The target was an HTH tetR-type domain-containing protein, or possibly one domain of it.

Target sequence: MKPSQAQKSEDKRNLILESGFNLVLRKGFVGVGLQEILKNCNVPKGSFYHHFESKEAFGCVLLEHYISDYEQRLEKLWSNDHSAQDKILSYFDAWIYDEQIQCGWAETCLIVKLAAEVSDLSEDMRLIMDTGTKWLVTKIAHLIEQGVQEGSVYIQAQAPDVAQVIYQMWLGAALLSKLQKDKTPLKQAMQATKFMLNRKS

Starting nanobody, numbered sequentially along the chain: QVQLVESGGGLVQAGGSLRLSCAASGSTQNSFFYGWYRQAPGKQRELVATIFKYGGKAYADSVKGRFTISRDNAKNTVYLQMNSLKPEDTAVYYCRHFELDGYPFGLYWGQGTQVTVSS

Modelled complex:
């Protein structure tokens, strides 16, 4: 089956997005130029503006692709009959290390990399990150609620509040892990997460 | 509150095409993303495709190159164009909408539309 013209255009756009993701993860958003992105994926200079009106528009789509890919990974991770607690812990195990990509999700987190940089530079990019993180906390909160219902999770506070605090702790652990070049903060976050999900009586 | 109505399902022969529609009504101005999910009999619900406000998209590996998600913001409608259909695409297809403002746990689902692909 031959790819259509629309599919060929979408494939080129995805090459640009993948190149940009890798560069942005290393250099931040401001530090990456459009010419560098196109050179890295061997796409002609004029092709960028065929797909994106501006660097900011590119940034918005990049973040949305990141969140969308993230959702696909979560659905695969959680499509099983394991307990809600096991699902929550396996998700944070992936922050530490994921065998399929041979690194941790904390290490490739665009929220940790970009939130402080871009929040004052682009309201649209800020809103995408804010919405994406709230969406993720909502999914964690629903799992916590399922865990309480099924008897695999024990909490002394409301599920949304517990989910928010756990997520904040893991963002902090990811940041400190980058600074220290050490997974110890992530492992400490895991121990705290297990404690927070087992608050009996 | 958002209400979602799926349409466009039906019976089609393998290799054929269908276009699913998901019309959203209610408070949709804070829409973050739409997703198409499917569930075959006896199987878990599977995420098929997502589309975001600024055009970010993703697809399940099983449908890449065959399915295309798009949205029409003026009509508050999301489409799933399904080409080169296979018998394994047979399922009930559900539209899902996520809206952060005012209801972080309010995951909205449609009633579903049946797609049946005969060999």
């Amino acid at each position: 089956m031959k790819p259509s013209q629309a599919q060929k255009s979408e494939d080129k756009r995805n090459l640009i997005l993948e190149s940009g993701f890798n560069l942005v993860l290393r250099k931040g958003f401001v530090g990456v130029g459009l010419q560098e992105i196109l050179k890295n994926c061997n796409v002609p200079k004029g092709s960028f503006y065929h797909h994106f009106e501006s660097k900011e528009a590119f940034g918005c789509v990049l973040l949305e692709h990141y969140i969308s890919d993230y959702e696909q990974r979560l659905e695969k991770l959680w499509s099983n009959d394991h307990s809600a607690q096991d699902k929550i812990l396996s998700y944070f195990d992936a922050w530490i290390y994921d065998e399929q990509i041979q690194c941790g999700w904390a290490e490739t987190c665009l929220i940790v990399k970009l939130a402080a940089e871009v929040s004052d530079l682009s309201e649209d990019m800020r809103l995408i990150m804010d919405t994406g993180t709230k969406w993720l906390v909502t999914k964690i909160a629903h799992l916590i609620e399922q865990g309480v219902q099924e008897g695999s999770v024990y909490i002394q506070a409301q599920a949304p509040d517990v989910a928010q605090v756990i997520y904040q702790m893991w963002l902090g652990a990811a940041l400190l892990s980058k600074l220290q070049k050490d997974k110890t903060p992530l492992k400490q976050a895991m121990q705290a997460t297990k404690f927070m999900l087992n608050r009996k009586s | 509150q958002v209400q979602l109505v799926e349409s466009g399902g039906g019976l089609v022969q393998a290799g054929g095409s269908l276009r699913l529609s998901c019309a959203a009504s209610g408070s949709t101005q804070n829409s973050f993303f739409y997703g198409w999910y499917r569930q075959a009999p006896g199987k878990q619900r599977e995420l098929v495709a997502t589309i975001f406000k600024y055009g970010g998209k993703a697809y399940a590996d099983s449908v890449k190159g065959r399915f295309t998600i798009s949205r029409d913001n003026a009509k508050n409608t999301v489409y799933l164009q399904m080409n080169s259909l296979k018998p394994e695409d047979t399922a009930v297809y559900y539209c899902r909408h996520f809206e952060l403002d005012g209801y972080p746990f309010g995951l909205y689902w449609g009633q579903g539309t049946q797609v049946t692909v005969s060999s």

Nothing was measured in the laboratory, and every structure and outcome is a computed prediction.

The first design changed Y to T at position 54 in CDR2 and F to Y at position 98 in CDR3. Y54 had lain against the target's C60, E64, D124 and I128, hydrogen-bonding to D124 and, through its backbone, to E64, while F98 had rested on target W135. The modelled interaction got weaker, and no reliable pose emerged. Threonine probably could not span the tyrosine's site, although the other substitution may have contributed.

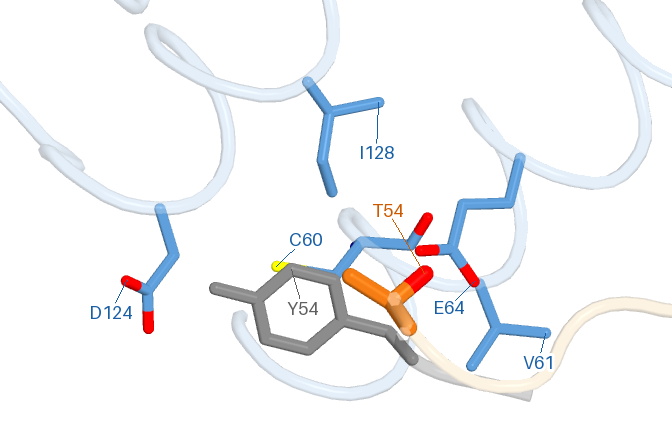
Y to T at position 54, overlaid on the parent's pose near target C60, E64, D124 and I128, with the old side chain gray, the new one orange and target residues blue. Each close-up shows one of several predicted models, with close polar atoms joined by dashes; some don't hold up in repeat predictions, and the text doesn't count them.

Again from the starting nanobody, the next design changed K to D at position 53 and G to K at position 55. Both CDR2 residues had made backbone hydrogen bonds to target E64. It came out behind in the prediction and could not be placed with confidence. Aspartate may have been repelled by E64, or the loop may have needed glycine's flexibility.

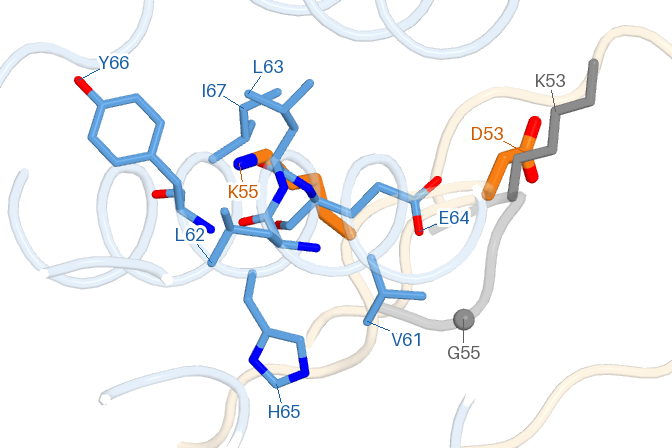
K to D at position 53 and G to K at position 55, overlaid on the parent's pose around target E64 and H65.

Another CDR2 design combined K to H at position 53 with A to N at position 58. K53 had bonded to target E64 through its backbone, and A58 had done so to S68 while also packing against it. Predicted binding was reduced, and the pose was uncertain. Histidine gave up most of the positive charge near an acidic surface and asparagine added bulk at a close contact, so either could have been responsible.

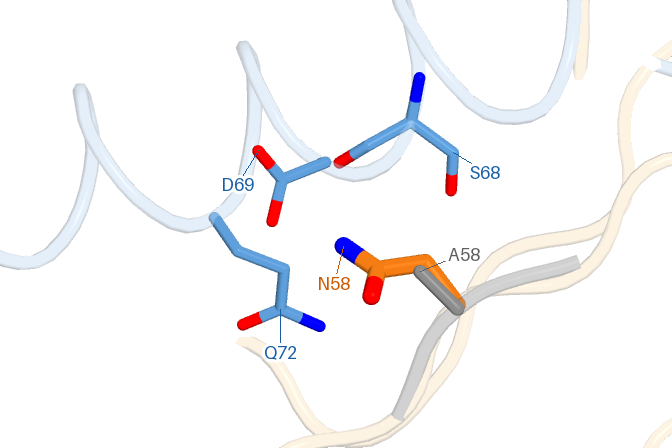
A to N at position 58, overlaid on the parent's pose beside target S68, D69 and Q72.

F to I at position 33 in CDR1 was paired with T to V at position 50 in CDR2. F33 had only grazed target W135, whereas T50 had hydrogen-bonded to S68. The design scored below the parent and yielded no dependable pose. Valine lacks the hydroxyl for that bond, a plausible cost that could not be separated from the loss of the ring at 33.

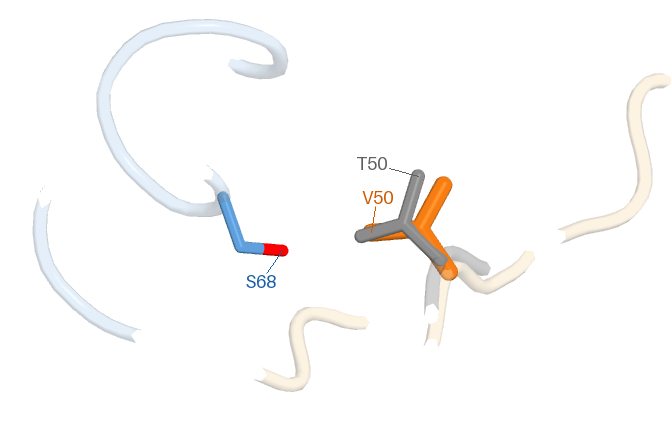
T to V at position 50, overlaid on the parent's pose next to target S68.

A single substitution, Y to K at position 54, replaced the ring lying among target C60, E64, D124 and I128. It was predicted to diminish binding, and the nanobody's placement was unclear. A positive charge might seem suited to two acidic neighbours, but a flexible lysine presumably could not reproduce the ring's packing.

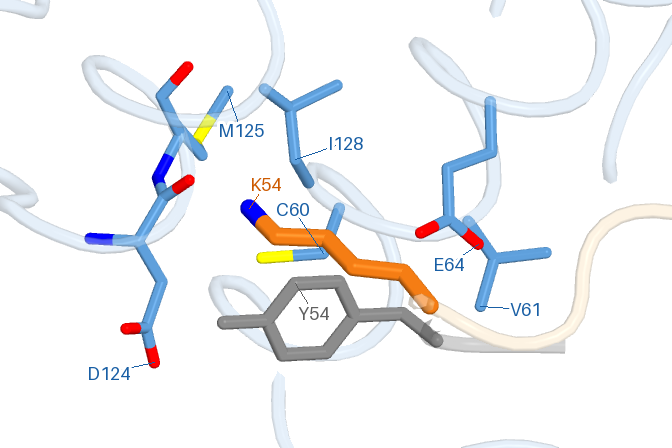
Y to K at position 54, overlaid on the parent's pose among target C60, E64, D124 and I128.

Y to F at position 54 kept that ring and removed only the hydroxyl, the likely partner of target D124. This design also came out behind in the prediction, without a trustworthy pose. Together with the lysine result, it suggested that the site needed both aromatic packing and a hydrogen-bonding tip.

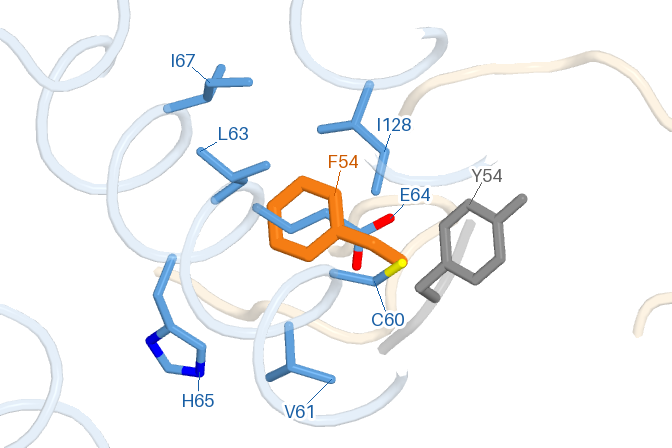
Y to F at position 54, overlaid on the parent's pose near target C60, E64 and I128.

F to L at position 98 altered the CDR3 residue resting on target W135. The modelled interaction got stronger, and this design became the parent. Leucine kept the W135 contact, binder L107 joined it there, and L100 reached target L127. Binder R96 no longer lay near the like-charged target K139, although the hydrogen bond from Y37 to target E71 and the packing of Q44 on target S79 were lost. The smaller hydrophobic side chain may have let CDR3 settle more closely against the helix.

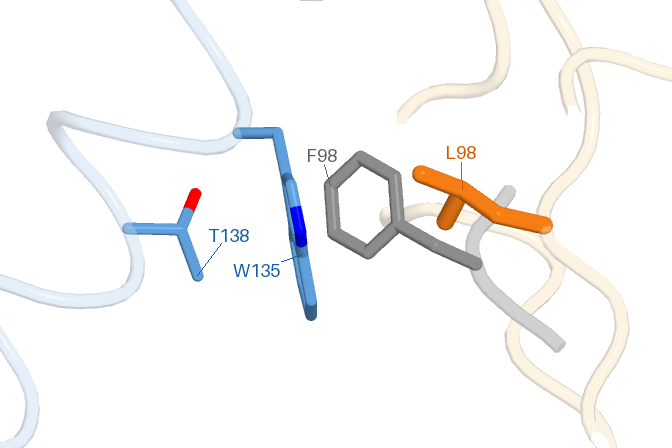
F to L at position 98, beside target W135 and T138.

On this new parent, F to W at position 32 was combined with Y to S at position 54. F32, in CDR1, had packed against target I128, T131 and G132, and Y54 still held its site by D124. Predicted binding was greatly reduced, with no credible pose. Serine's hydroxyl was probably too near the backbone to stand in for tyrosine's, and tryptophan may have added crowding.

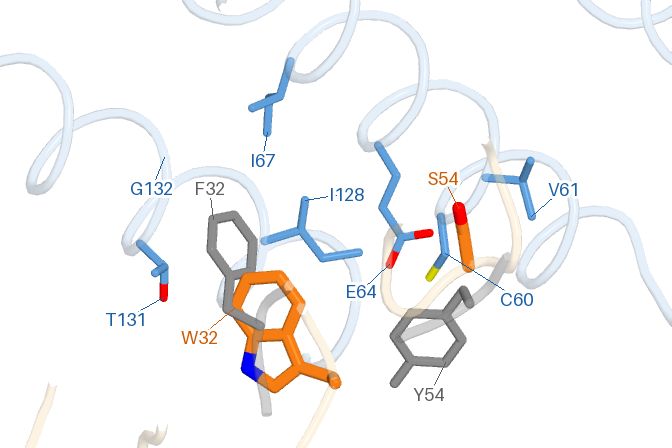
F to W at position 32 and Y to S at position 54, overlaid on the parent's pose near target C60, E64, I128 and T131.

The next design changed G to S at position 56 and A to P at position 58. G56 had made a backbone hydrogen bond to target E64, and A58 had both bonded to and packed on S68. It scored below the parent. Serine added packing and a further hydrogen bond to E64, but proline, which has no amide hydrogen, kept only the packing on S68. Binder F32 also moved from target T131 and G132 toward E64. These losses may have outweighed the new contacts.

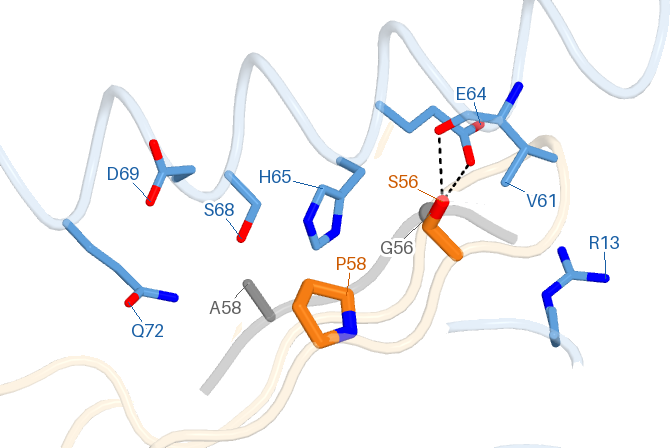
G to S at position 56 and A to P at position 58, near target E64, H65 and S68.

G to L at position 55 was tried with A to M at position 58. In the parent, the backbone of G55 bonded to target R13 and E64, and A58 sat against S68. The modelled interaction became much weaker, and no pose could be trusted. Both substitutions added bulk where the CDR2 backbone approached the target closely, making crowding a reasonable explanation.

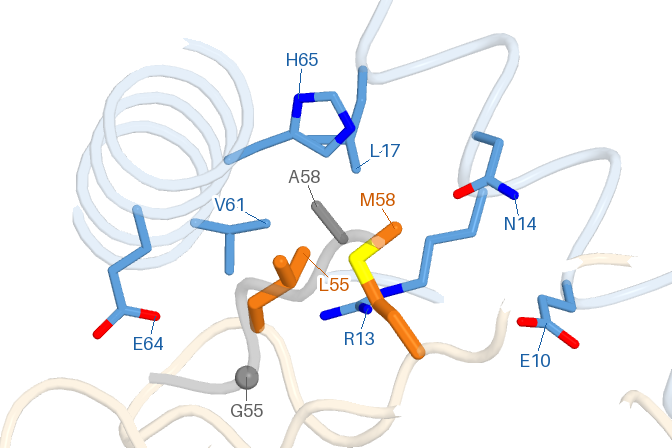
G to L at position 55 and A to M at position 58, with target R13, V61, E64 and H65.

F to M at position 32 and F to L at position 105 replaced two rings, the first packed on target I128, T131 and G132, the second, in CDR3, on K134 and W135. The pair was predicted to diminish binding. Methionine touched only I128, leucine made no lasting contact, and CDR2 lost backbone bonds to target E64 and S68. Thinner packing at either site may have loosened the wider interface.

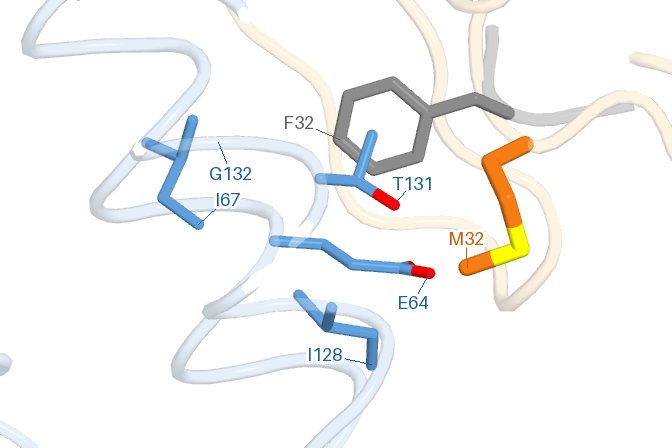
F to M at position 32, near target I128, T131 and G132.

A to E at position 58, the residue against target S68, was combined with D to N at position 101. In CDR3, D101 had touched target L127, made a backbone bond to T131 and lain near the like-charged D130. The design came out far behind in the prediction and lacked a reliable pose. Any relief of repulsion at 101 may have been overwhelmed by placing a larger, acidic residue near target D69 and E71.

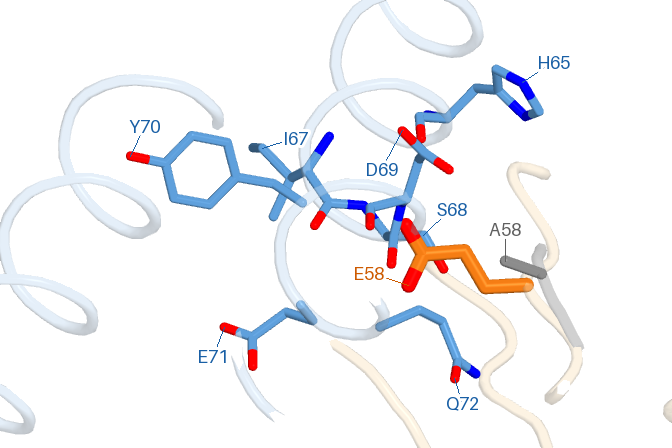
A to E at position 58, overlaid on the parent's pose near target S68, D69 and E71.

Another design changed F to S at both positions 52 and 105. F52, in CDR2, had covered target E64, I67 and S68, and F105 had lain on K134 and W135. It scored far below the parent, with its placement unresolved. Small polar side chains probably left too little nonpolar surface, though the share of each position was unknown.

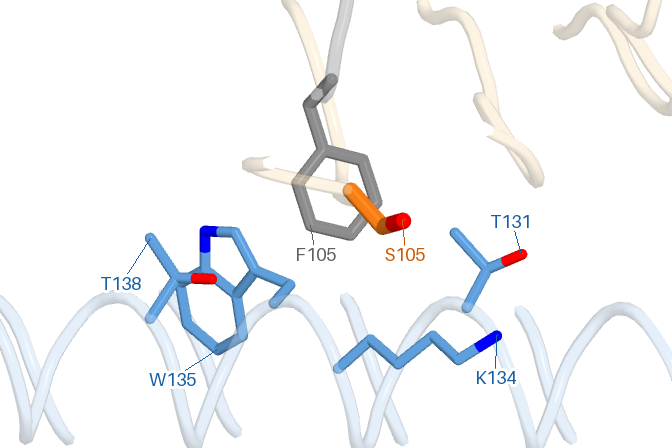
F to S at position 105, near target K134, W135 and T138.

F to Y at position 32 accompanied D to Y at position 101. F32 had packed against target I128, T131 and G132, and D101 had contacted L127 and T131. Predicted binding was sharply reduced, and no convincing pose was found. A buried hydroxyl at 32 or a bulky ring at 101 could each have disturbed the fit around T131.

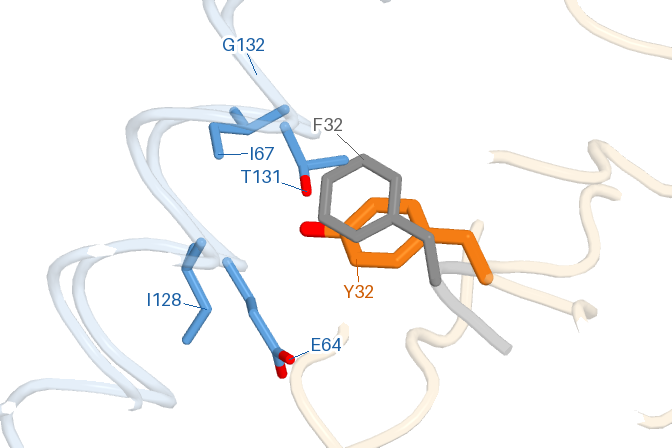
F to Y at position 32, near target I128, T131 and G132.

Y to E at position 34 was paired with G to V at position 56. Y34, in CDR1, had no persistent target contact, while G56 bonded to target E64 through its backbone. Predicted binding was improved, and the design became the parent. E34 also stayed off the target, but valine exchanged the backbone bond for packing on V61, E64 and H65. The pose shifted, bringing binder F33 onto target E71 and W135 and restoring the bond from Y37 to E71, while the bonds from T50 to target S68 and from G55 to target R13 disappeared. Valine's nonpolar packing was a plausible cause, but an indirect effect of E34 could not be excluded.

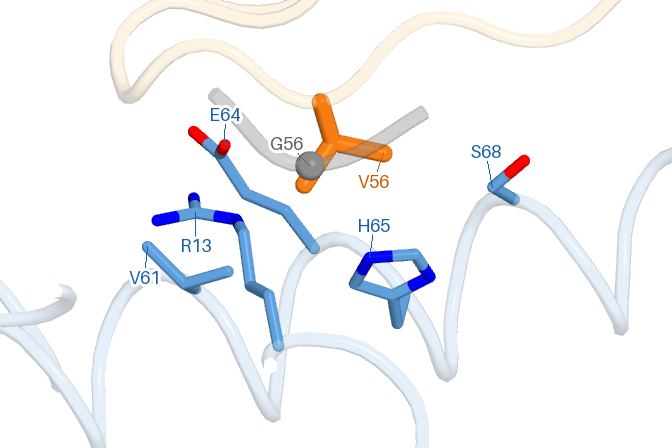
G to V at position 56, beside target V61, E64 and H65.

That parent then received N to Y at position 30 and F to V at position 105. N30, in CDR1, made no regular contact, and F105 by then touched only target K134. The pair was predicted to boost binding and was retained. Y30 remained off the target, whereas valine packed on K134 and T138. Binder P104 gained contacts with target K134 and V137, and Y103 reached P160. A compact, branched side chain may have seated CDR3 better in the shifted pose, although neither substitution was tested alone.

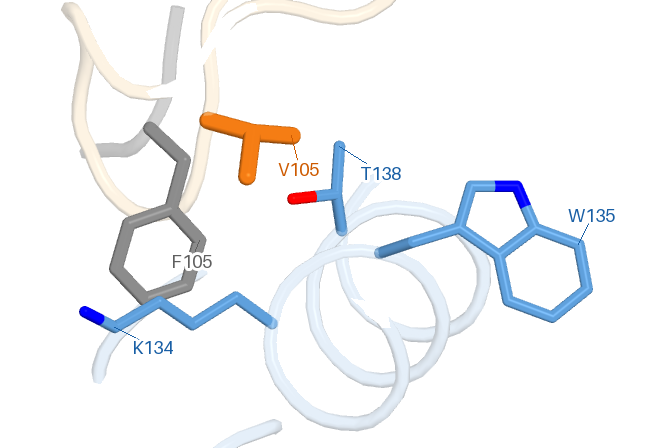
F to V at position 105, near target K134, W135 and T138.

This design was the best overall, scoring far above the starting nanobody with a confidently predicted interface. It carried N to Y at position 30, Y to E at 34, G to V at 56, F to L at 98 and F to V at 105.

Final sequence: QVQLVESGGGLVQAGGSLRLSCAASGSTQYSFFEGWYRQAPGKQRELVATIFKYGVKAYADSVKGRFTISRDNAKNTVYLQMNSLKPEDTAVYYCRHLELDGYPVGLYWGQGTQVTVSS

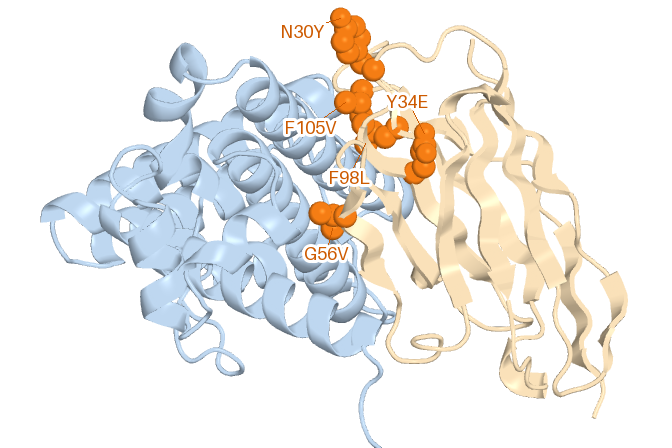
The final complex, with the target pale blue, the nanobody pale orange and the side chains that differ from the start as orange spheres.

Against this target, the predictions favored tyrosine at binder position 54, its ring packed by target C60, E64 and I128 and its hydroxyl available to D124. They also favored leucine over phenylalanine at 98, against target W135. On evidence from paired substitutions only, they preferred phenylalanine at 32 and 52, over target I128 and I67, and compact hydrophobic valines at 56 and 105, against target V61 and T138. In the final model, binder Y37 and R96 supplied a hydrogen bond and a salt bridge to target E71, and Y103 bonded to target D161, though none of these positions was varied. The predictions disfavored every replacement tried for Y54 and, less conclusively, larger residues at 55 and 58, acidic substitutions in CDR2, and serine in place of the packing side chains at 52 and 105.